Biochemist: A tyrosine stands out as the only aromatic residue of this site, on a helix that also displays glutamates, a leucine and an alanine. The target is a phage head morphogenesis domain-containing protein from Lactobacillus equicursoris, possibly just one domain of it.

Its sequence is: MFNSKRLIRTEAAHLANQAKIDRWKAREVKYYRYVAVLDNRTSRICRSLNEKIFEVAKAQIGKNFPPMHPFCRSVASIFQLIMKIGSQNKHIRGTKEYNDVVKAAHNPDSKRYGMLPSYFTISLEEIAEIVYRESSPEKISQRFFYIDAGKKIGMYSWAKNNKFYTTSRIKVHMAKDGRYHCVPAQPKDWNGDKNG

The starting binder, a nanobody, is: EVQLVESGGGLVQAGGSLRLSCVASGILSSLKFAAWYRQPPGNERDWVATIYRDTTDYADSVKGRFTVSRDNAKNTLYLQMNSLEPEDTATYYCWDFLFRIWGQGTLVTVSS

In silico complex, binder last:
Amino acid sequence: MFNSKRLIRTEAAHLANQAKIDRWKAREVKYYRYVAVLDNRTSRICRSLNEKIFEVAKAQIGKNFPPMHPFCRSVASIFQLIMKIGSQNKHIRGTKEYNDVVKAAHNPDSKRYGMLPSYFTISLEEIAEIVYRESSPEKISQRFFYIDAGKKIGMYSWAKNNKFYTTSRIKVHMAKDGRYHCVPAQPKDWNGDKNG
Amino acid sequence: EVQLVESGGGLVQAGGSLRLSCVASGILSSLKFAAWYRQPPGNERDWVATIYRDTTDYADSVKGRFTVSRDNAKNTLYLQMNSLEPEDTATYYCWDFLFRIWGQGTLVTVSS
């Protein structure tokens, strides 16, 4: 009796969660976060997975997708990469946000005085596609990470001299909820004034 | 070249609903990374909503009331606006991030 009820609930949970994975794949959802209920009853495996981000394409029920065991209370939650348009526009010439940062760089009363913004020469769509393609669970779990696009993506502004230098590097700033924005980063072989 | 044409604006009473459309024409493959903006009378153009891949994002003032969606087969972007308030009165514009173009706008007037 007890074991039969436990088996029936386990099979139903597997079917429901497999259907969820399939729907997420059809929607092109890339990532999910594992969310455990943390108390003195929490299994070691559920505790070890809590708050970790995984690829939907690699989801395996019982390994990195709940249920991990009978009566597992863990859930998987969609984790989306969402560009913060307002923040991103600060690095796109011709936007109000970019112009405001440039004004602040020329204002002696501003804490941004003398700090001209780096800017992208590629579209917001291309920035978003690079981040989507080059991201990974490990990278997007950090506060920031770098991408080398292998081609010119914009101009890096060096604060010491306010000159602009071509770069292929992107610094991606991550929020815990998957919101991000990008900044052209210091070129890999940077040697300061010797290139100036 | 890409042209964007908004439609569906009009006069509506507070609490009502409208659905705006933005149709891309002239070439294929538009509105994949797109947004709605609005310009209230005498004010700057404000961001309303963005759509890209499986994600949508909304300004705080419209969350829960507005829904952006896209029909790829028709090259059309939609904005479903529910629970409209007088503060939603504005000319609404669509924007394509790839081509960096605006539509001509559609006026929404919400009366009290």
């Amino acid at each position: 009796m007890f074991n039969s009820k436990r088996l029936i609930r386990t099979e139903a949970a597997h079917l429901a969660n497999q259907a969820k994975i399939d729907r997420w794949k059809a929607r092109e959802v890339k990532y999910y976060r594992y969310v455990a209920v943390l108390d003195n009853r929490t299994s070691r495996i559920c505790r070890s997975l809590n708050e970790k981000i995984f690829e939907v394409a690699k989801a395996q029920i019982g390994k990195n997708f709940p249920p991990m065991h009978p009566f597992c209370r863990s859930v998987a939650s969609i984790f989306q990469l969402i560009m913060k348009i307002g923040s991103q526009n600060k690095h796109i010439r011709g936007t109000k946000e970019y112009n405001d940062v440039v004004k602040a760089a020329h204002n002696p009363d501003s804490k941004r005085y003398g700090m001209l913004p780096s800017y992208f020469t590629i579209s917001l769509e291309e920035i978003a596609e690079i981040v989507y393609r080059e991201s990974s669970p490990e990278k997007i779990s950090q506060r920031f990470f770098y991408i080398d696009a292998g081609k010119k993506i914009g101009m890096y502004s060096w604060a010491k001299n306010n000159k602009f230098y071509t770069t292929s590097r992107i610094k991606v700033h991550m929020a815990k909820d998957g919101r991000y924005h990008c900044v052209p980063a210091q070129p890999k072989d940077w040697n300061g004034d010797k290139n100036g | 070249e890409v042209q964007l044409v908004e439609s569906g604006g009009g006069l509506v009473q507070a609490g009502g609903s409208l659905r705006l459309s933005c149709v891309a024409s002239g070439i294929l493959s538009s509105l994949k990374f797109a947004a709605w903006y609005r310009q209230p009378p005498g004010n700057e153009r404000d961001w309303v909503a963005t759509i890209y891949r499986d994600t949508t994002d909304y300004a705080d003032s419209v969350k829960g009331r507005f829904t952006v969606s896209r029909d790829n087969a028709k090259n059309t972007l939609y904005l479903q606006m529910n629970s409209l308030e007088p503060e939603d009165t504005a000319t609404y514009y669509c924007w394509d991030f790839l081509f960096r173009i605006w539509g001509q706008g559609t006026l929404v007037t919400v009366s009290s």

Structural biologist: The structures here are computed, and every verdict on binding is a prediction drawn from a modeled interface, not a measurement. Each variant is compared with the template, meaning the best design so far. Numbering runs sequentially along each chain and follows no antibody scheme.

Biochemist: The first variant changes the binder's Phe33 to Trp in CDR1 and Arg53 to Gly in CDR2. What do the original residues touch?

Structural biologist: Phe33 nestles among the target's Met83, Ile85, Leu124, Glu125 and Ala128, while Arg53 forms salt bridges with Glu28 and Glu129 and lies against that tyrosine, Tyr132. The calculation disfavors the variant and gives no reliable pose. Crowding or lost charge pairing could be responsible.

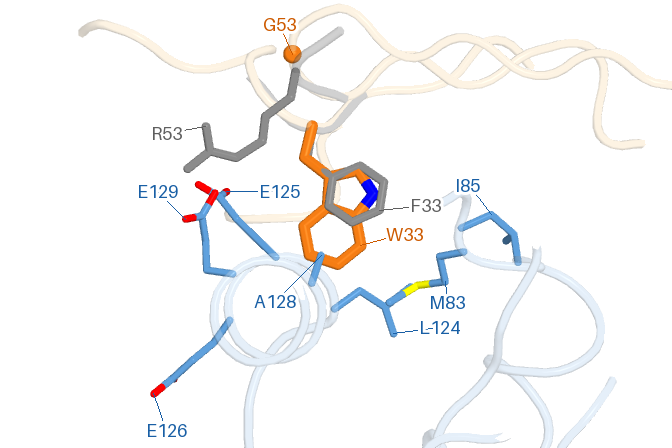
Phe33 to Trp and Arg53 to Gly, laid onto the template's pose near target Met83, Ile85 and Glu129, with old side chains gray, new ones orange and target residues blue. Here and below, any dashes link polar atoms that lie close in one sampled model; the discussion ignores those that don't recur across predictions.

Biochemist: What about Arg53 to His alone?

Structural biologist: The same contacts with target Glu28, Glu129 and Tyr132 are at stake. This mutation is disfavored, and the binder's placement is uncertain. Histidine, shorter and mostly neutral, probably pairs poorly with the glutamates.

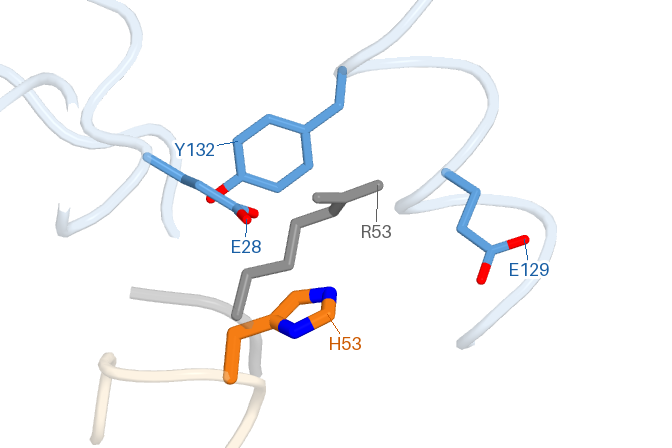
Arg53 to His, beside target Glu28, Glu129 and Tyr132.

Biochemist: And Tyr52 to Phe with Asp54 to Arg, both in CDR2?

Structural biologist: Tyr52 rests on target Ala128 and Glu129, hydrogen bonding to the latter, and Asp54 has a backbone hydrogen bond with target Gln80. The pair is strongly favored by the calculation and becomes the template. Phe52 meets Ala128, Glu129 and now Tyr132. Arg54 only grazes the target's Arg27, Glu28 and Gln80, and binder Thr56 gains a backbone hydrogen bond to Gln80. Better ring packing may help, as may removing an acid near Glu28, but the effects cannot be separated.

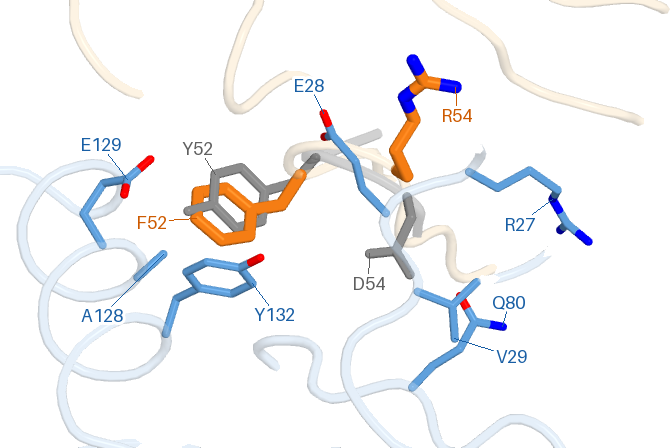
Tyr52 to Phe and Asp54 to Arg, with target Glu28, Gln80, Ala128, Glu129 and Tyr132.

Biochemist: On that template, how does Arg53 to Glu with Thr56 to Pro fare?

Structural biologist: Arg53 now pairs with target Glu129 and leans on Tyr132, while Thr56, also in CDR2, has its bond to Gln80. The variant is strongly disfavored, with no dependable pose. The new glutamate may repel Glu129, and proline may distort the loop.

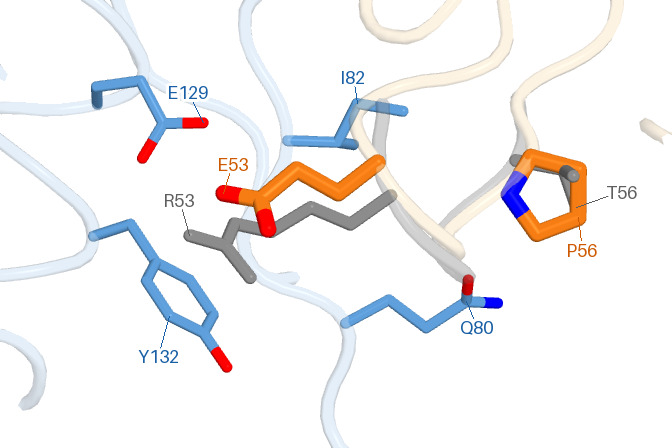
Arg53 to Glu and Thr56 to Pro, laid onto the template's pose near target Gln80, Ile82, Glu129 and Tyr132.

Biochemist: What happens with Phe33 to Ser?

Structural biologist: The ring covers the target's hydrophobic patch around Met83, Ile85 and Leu124. The calculation strongly disfavors this replacement and cannot place the binder reliably. A small polar side chain presumably leaves that greasy surface uncovered.

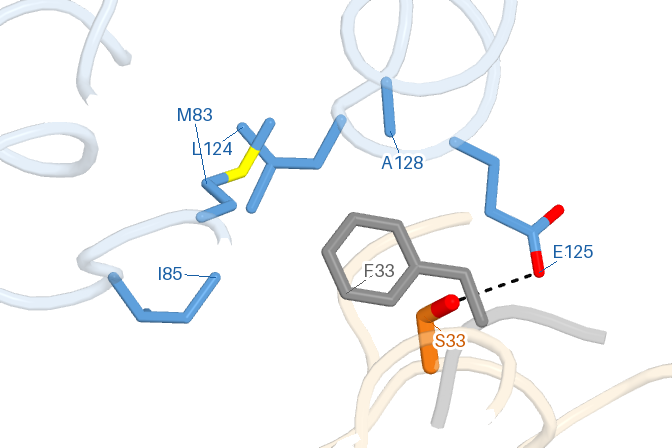
Phe33 to Ser, among target Met83, Ile85, Leu124, Glu125 and Ala128.

Biochemist: Suppose the mutations are Phe52 to Gln and, in CDR3, Phe97 to Tyr.

Structural biologist: Phe52 lies along target Ala128, Glu129 and Tyr132, and Phe97 touches Ile85 and Leu124. Together the mutations are strongly disfavored. No trustworthy pose emerges, but both add polar groups, which are costly to bury without hydrogen bond partners. Either could be the cause.

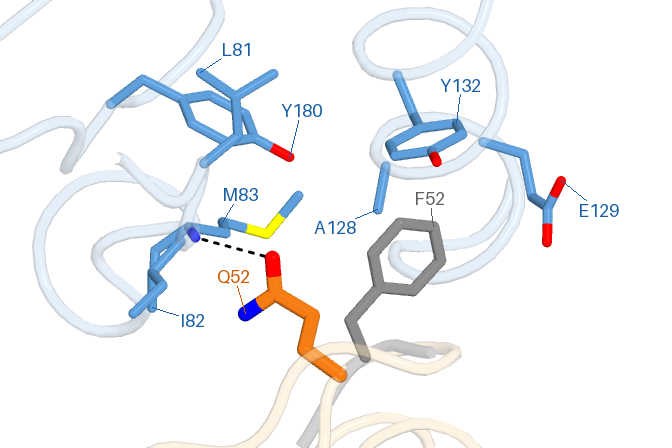
Phe52 to Gln, with target residues including Met83, Ala128, Glu129 and Tyr132.

Biochemist: How about Asp57 to Trp in CDR2 with Leu98 to Tyr in CDR3?

Structural biologist: Asp57 sits against target Ile82 and forms a salt bridge with Arg179, on a strand; Leu98 touches Glu125 on the helix. The calculation disfavors this variant by a wide margin and leaves its contacts unresolved. Tryptophan cannot keep the salt bridge, and either ring may be hard to accommodate.

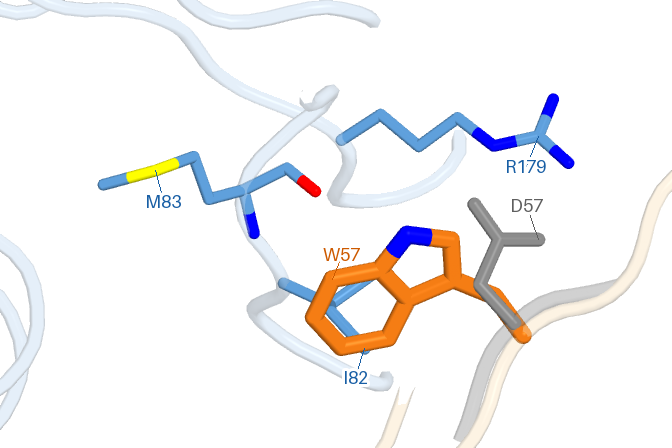
Asp57 to Trp, laid onto the template's pose beside target Ile82, Met83 and Arg179.

Biochemist: What does reversing a CDR1 charge do, with Lys32 to Glu?

Structural biologist: In the template, Lys32 forms a salt bridge with target Glu129. The reversal is disfavored. The binder adopts a different pose, in which Glu32 has no consistent partner on the target. Repulsion from the acidic helix is a plausible reason.

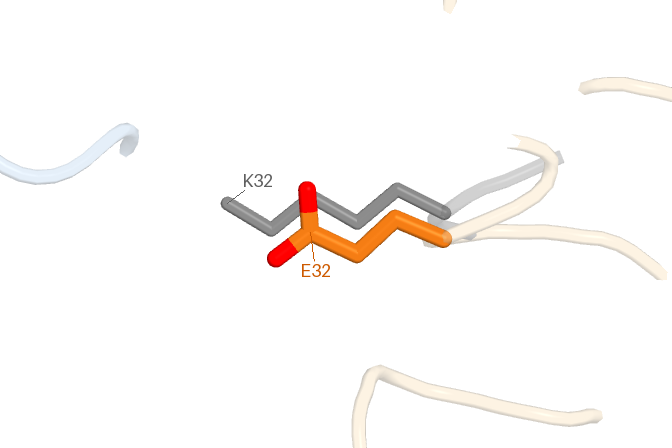
Lys32 to Glu, with the old binder laid onto the new pose and no target residue near enough to draw.

Biochemist: And Thr56 to Leu combined with Arg100 to Ser?

Structural biologist: Thr56 has the backbone bond to target Gln80, whereas Arg100, in CDR3, just brushes Ile122 and Ser123. This combination is strongly disfavored by the calculation, and no pose is convincing. Those modest contacts do not readily explain so large an effect.

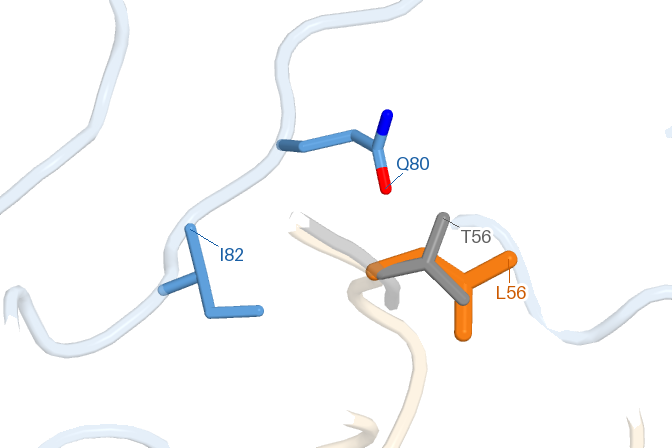
Thr56 to Leu, laid onto the template's pose near target Gln80 and Ile82.

Biochemist: What of Phe52 to Met with Phe97 to Trp?

Structural biologist: The first ring contacts target Ala128, Glu129 and Tyr132, the second Ile85 and Leu124. The variant is heavily disfavored, without a settled pose. Both replacements are hydrophobic, which suggests that shape also matters at one or both positions.

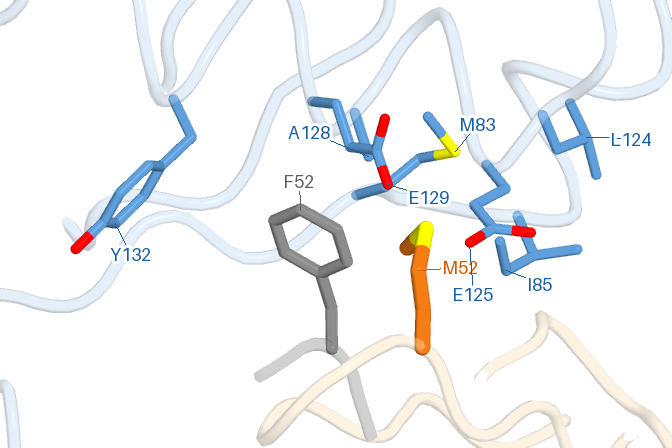
Phe52 to Met, with target residues including Ile85, Leu124, Ala128, Glu129 and Tyr132.

Biochemist: And Phe52 to Gly by itself?

Structural biologist: That removes the side chain lying on target Ala128, Glu129 and Tyr132. The calculation strongly disfavors it. The new arrangement is uncertain, but lost packing and a floppier loop are likely reasons.

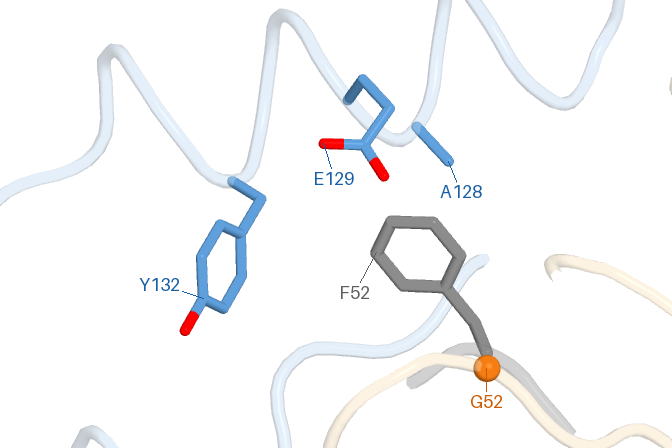
Phe52 to Gly, laid onto the template's pose against target Ala128, Glu129 and Tyr132.

Biochemist: How does Phe33 to Asn do alongside Leu98 to Tyr?

Structural biologist: Phe33 occupies the patch around target Met83, Ile85 and Leu124, and both residues touch Glu125. The pair is strongly disfavored, with no reliable placement. Given the serine result, losing Phe33 could suffice. Tyr98 appears only alongside other mutations, so its own effect is unknown.

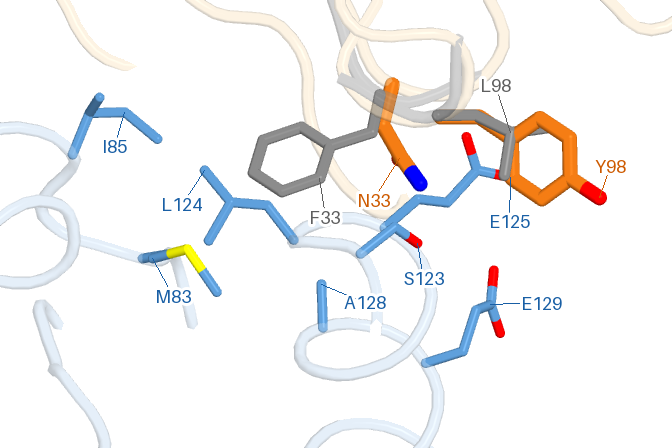
Phe33 to Asn and Leu98 to Tyr, laid onto the template's pose near target Met83, Ile85, Leu124 and Glu125.

Biochemist: What does the calculation make of Arg53 to Lys?

Structural biologist: Arginine pairs with target Glu129 and rests on Tyr132. Lysine is disfavored, although it keeps both contacts. Elsewhere, binder Tyr58 gains a backbone hydrogen bond to target Arg179, and binder Lys32 loses its salt bridge to Glu129. That loss may contribute, or arginine's flat guanidinium group may suit this spot better.

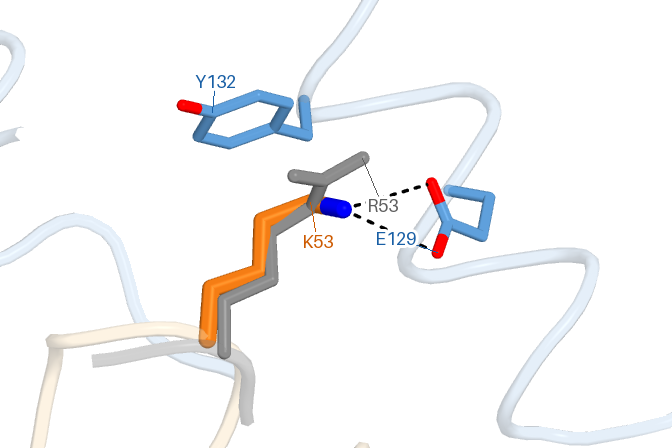
Arg53 to Lys, beside target Glu129 and Tyr132.

Biochemist: And Leu98 to Arg?

Structural biologist: Leu98 lies against target Glu125. The mutation is favored by the calculation and joins the template. Arg98 rests on the same glutamate with no modeled salt bridge, so the contacts alone do not explain the gain. General attraction to the acidic helix is possible.

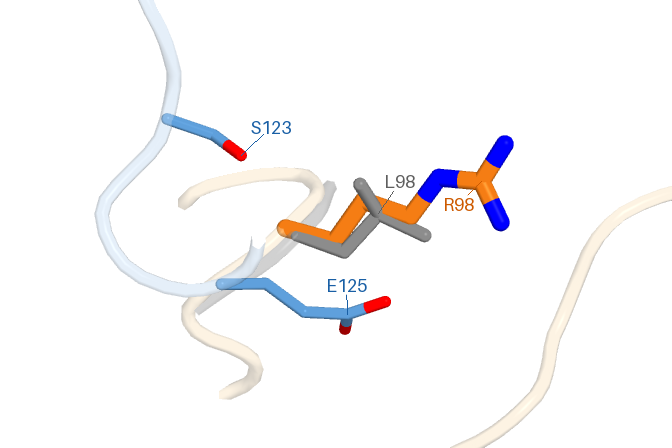
Leu98 to Arg, near target Ser123 and Glu125.

Biochemist: With Arg98 in place, what about Arg53 to Asn and Asp57 to Tyr?

Structural biologist: Arg53 engages target Glu129 and Tyr132, while Asp57 engages Ile82 and Arg179. The calculation strongly disfavors the variant and yields no firm pose. Both mutations remove a charge used in a salt bridge, which probably matters, though their shares are unknown.

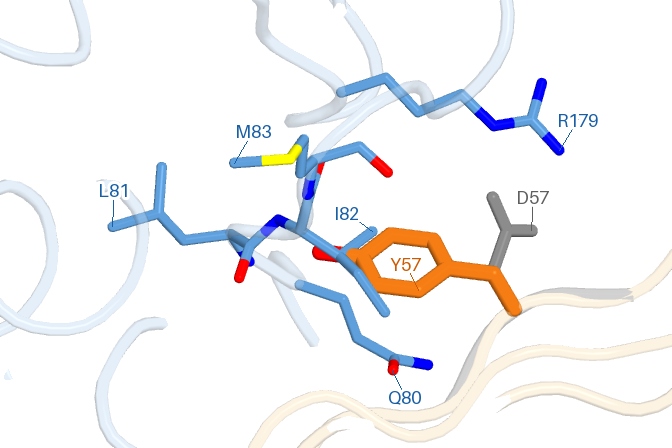
Asp57 to Tyr, laid onto the template's pose near target Gln80, Ile82 and Arg179.

Biochemist: How does Lys32 to Asn fare?

Structural biologist: Lys32 touches target Glu125 and pairs with Glu129. Asparagine is favored and is carried forward. It keeps the Glu125 contact and hydrogen bonds to both glutamates, while binder Thr56 loses its backbone bond to Gln80. Since glutamate is disfavored here, the position seems to suit a hydrogen bond donor, with no need for positive charge.

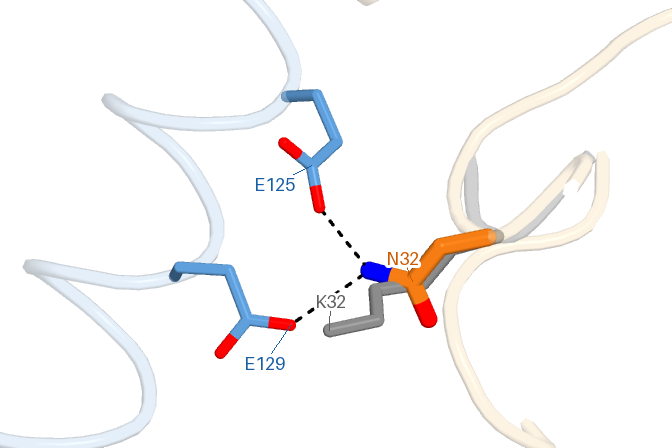
Lys32 to Asn, with target Glu125 and Glu129.

Biochemist: Which design is best overall?

Structural biologist: The one combining Lys32 to Asn, Tyr52 to Phe, Asp54 to Arg and Leu98 to Arg. The calculation strongly favors it over the start and models its interface with confidence. In it, Arg54 forms a salt bridge with target Glu28, and Arg100 hydrogen bonds to the backbone of target Arg93.

Its sequence is: EVQLVESGGGLVQAGGSLRLSCVASGILSSLNFAAWYRQPPGNERDWVATIFRRTTDYADSVKGRFTVSRDNAKNTLYLQMNSLEPEDTATYYCWDFRFRIWGQGTLVTVSS

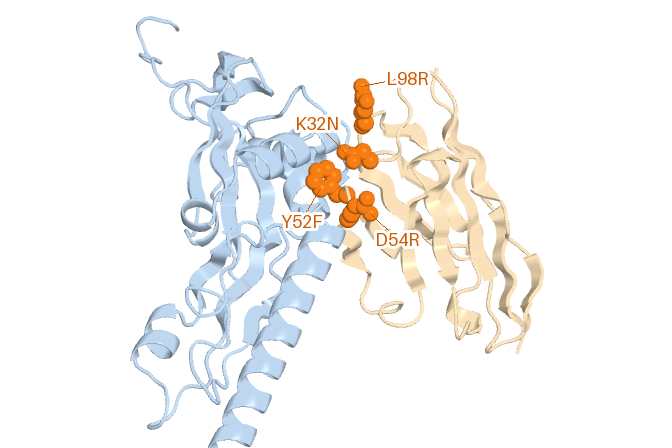
The whole final complex, with the target pale blue, the binder pale orange and side chains that differ from the start as orange spheres.

Biochemist: So what does this target want from a binder?

Structural biologist: The predictions favor a core of phenylalanines, with binder Phe33 and Phe97 on the hydrophobic patch around target Ile85 and Leu124, and Phe52 beside Ala128 and Tyr132. Single mutations support positions 33 and 52, whereas the case for 97 rests on paired ones.

Around that core, they favor partners for the target's charges: Asn32 bonding to Glu125 and Glu129, Arg53 at Glu129 in preference to lysine or histidine, and Arg98 against Glu125. Arg54 facing Glu28 and Asp57 facing Arg179 fit the pattern, though neither is tested alone. The changes to avoid, by these predictions, are small or polar replacements for the core rings, acids facing the helix's glutamates and, less certainly, bulky aromatics in place of Asp57.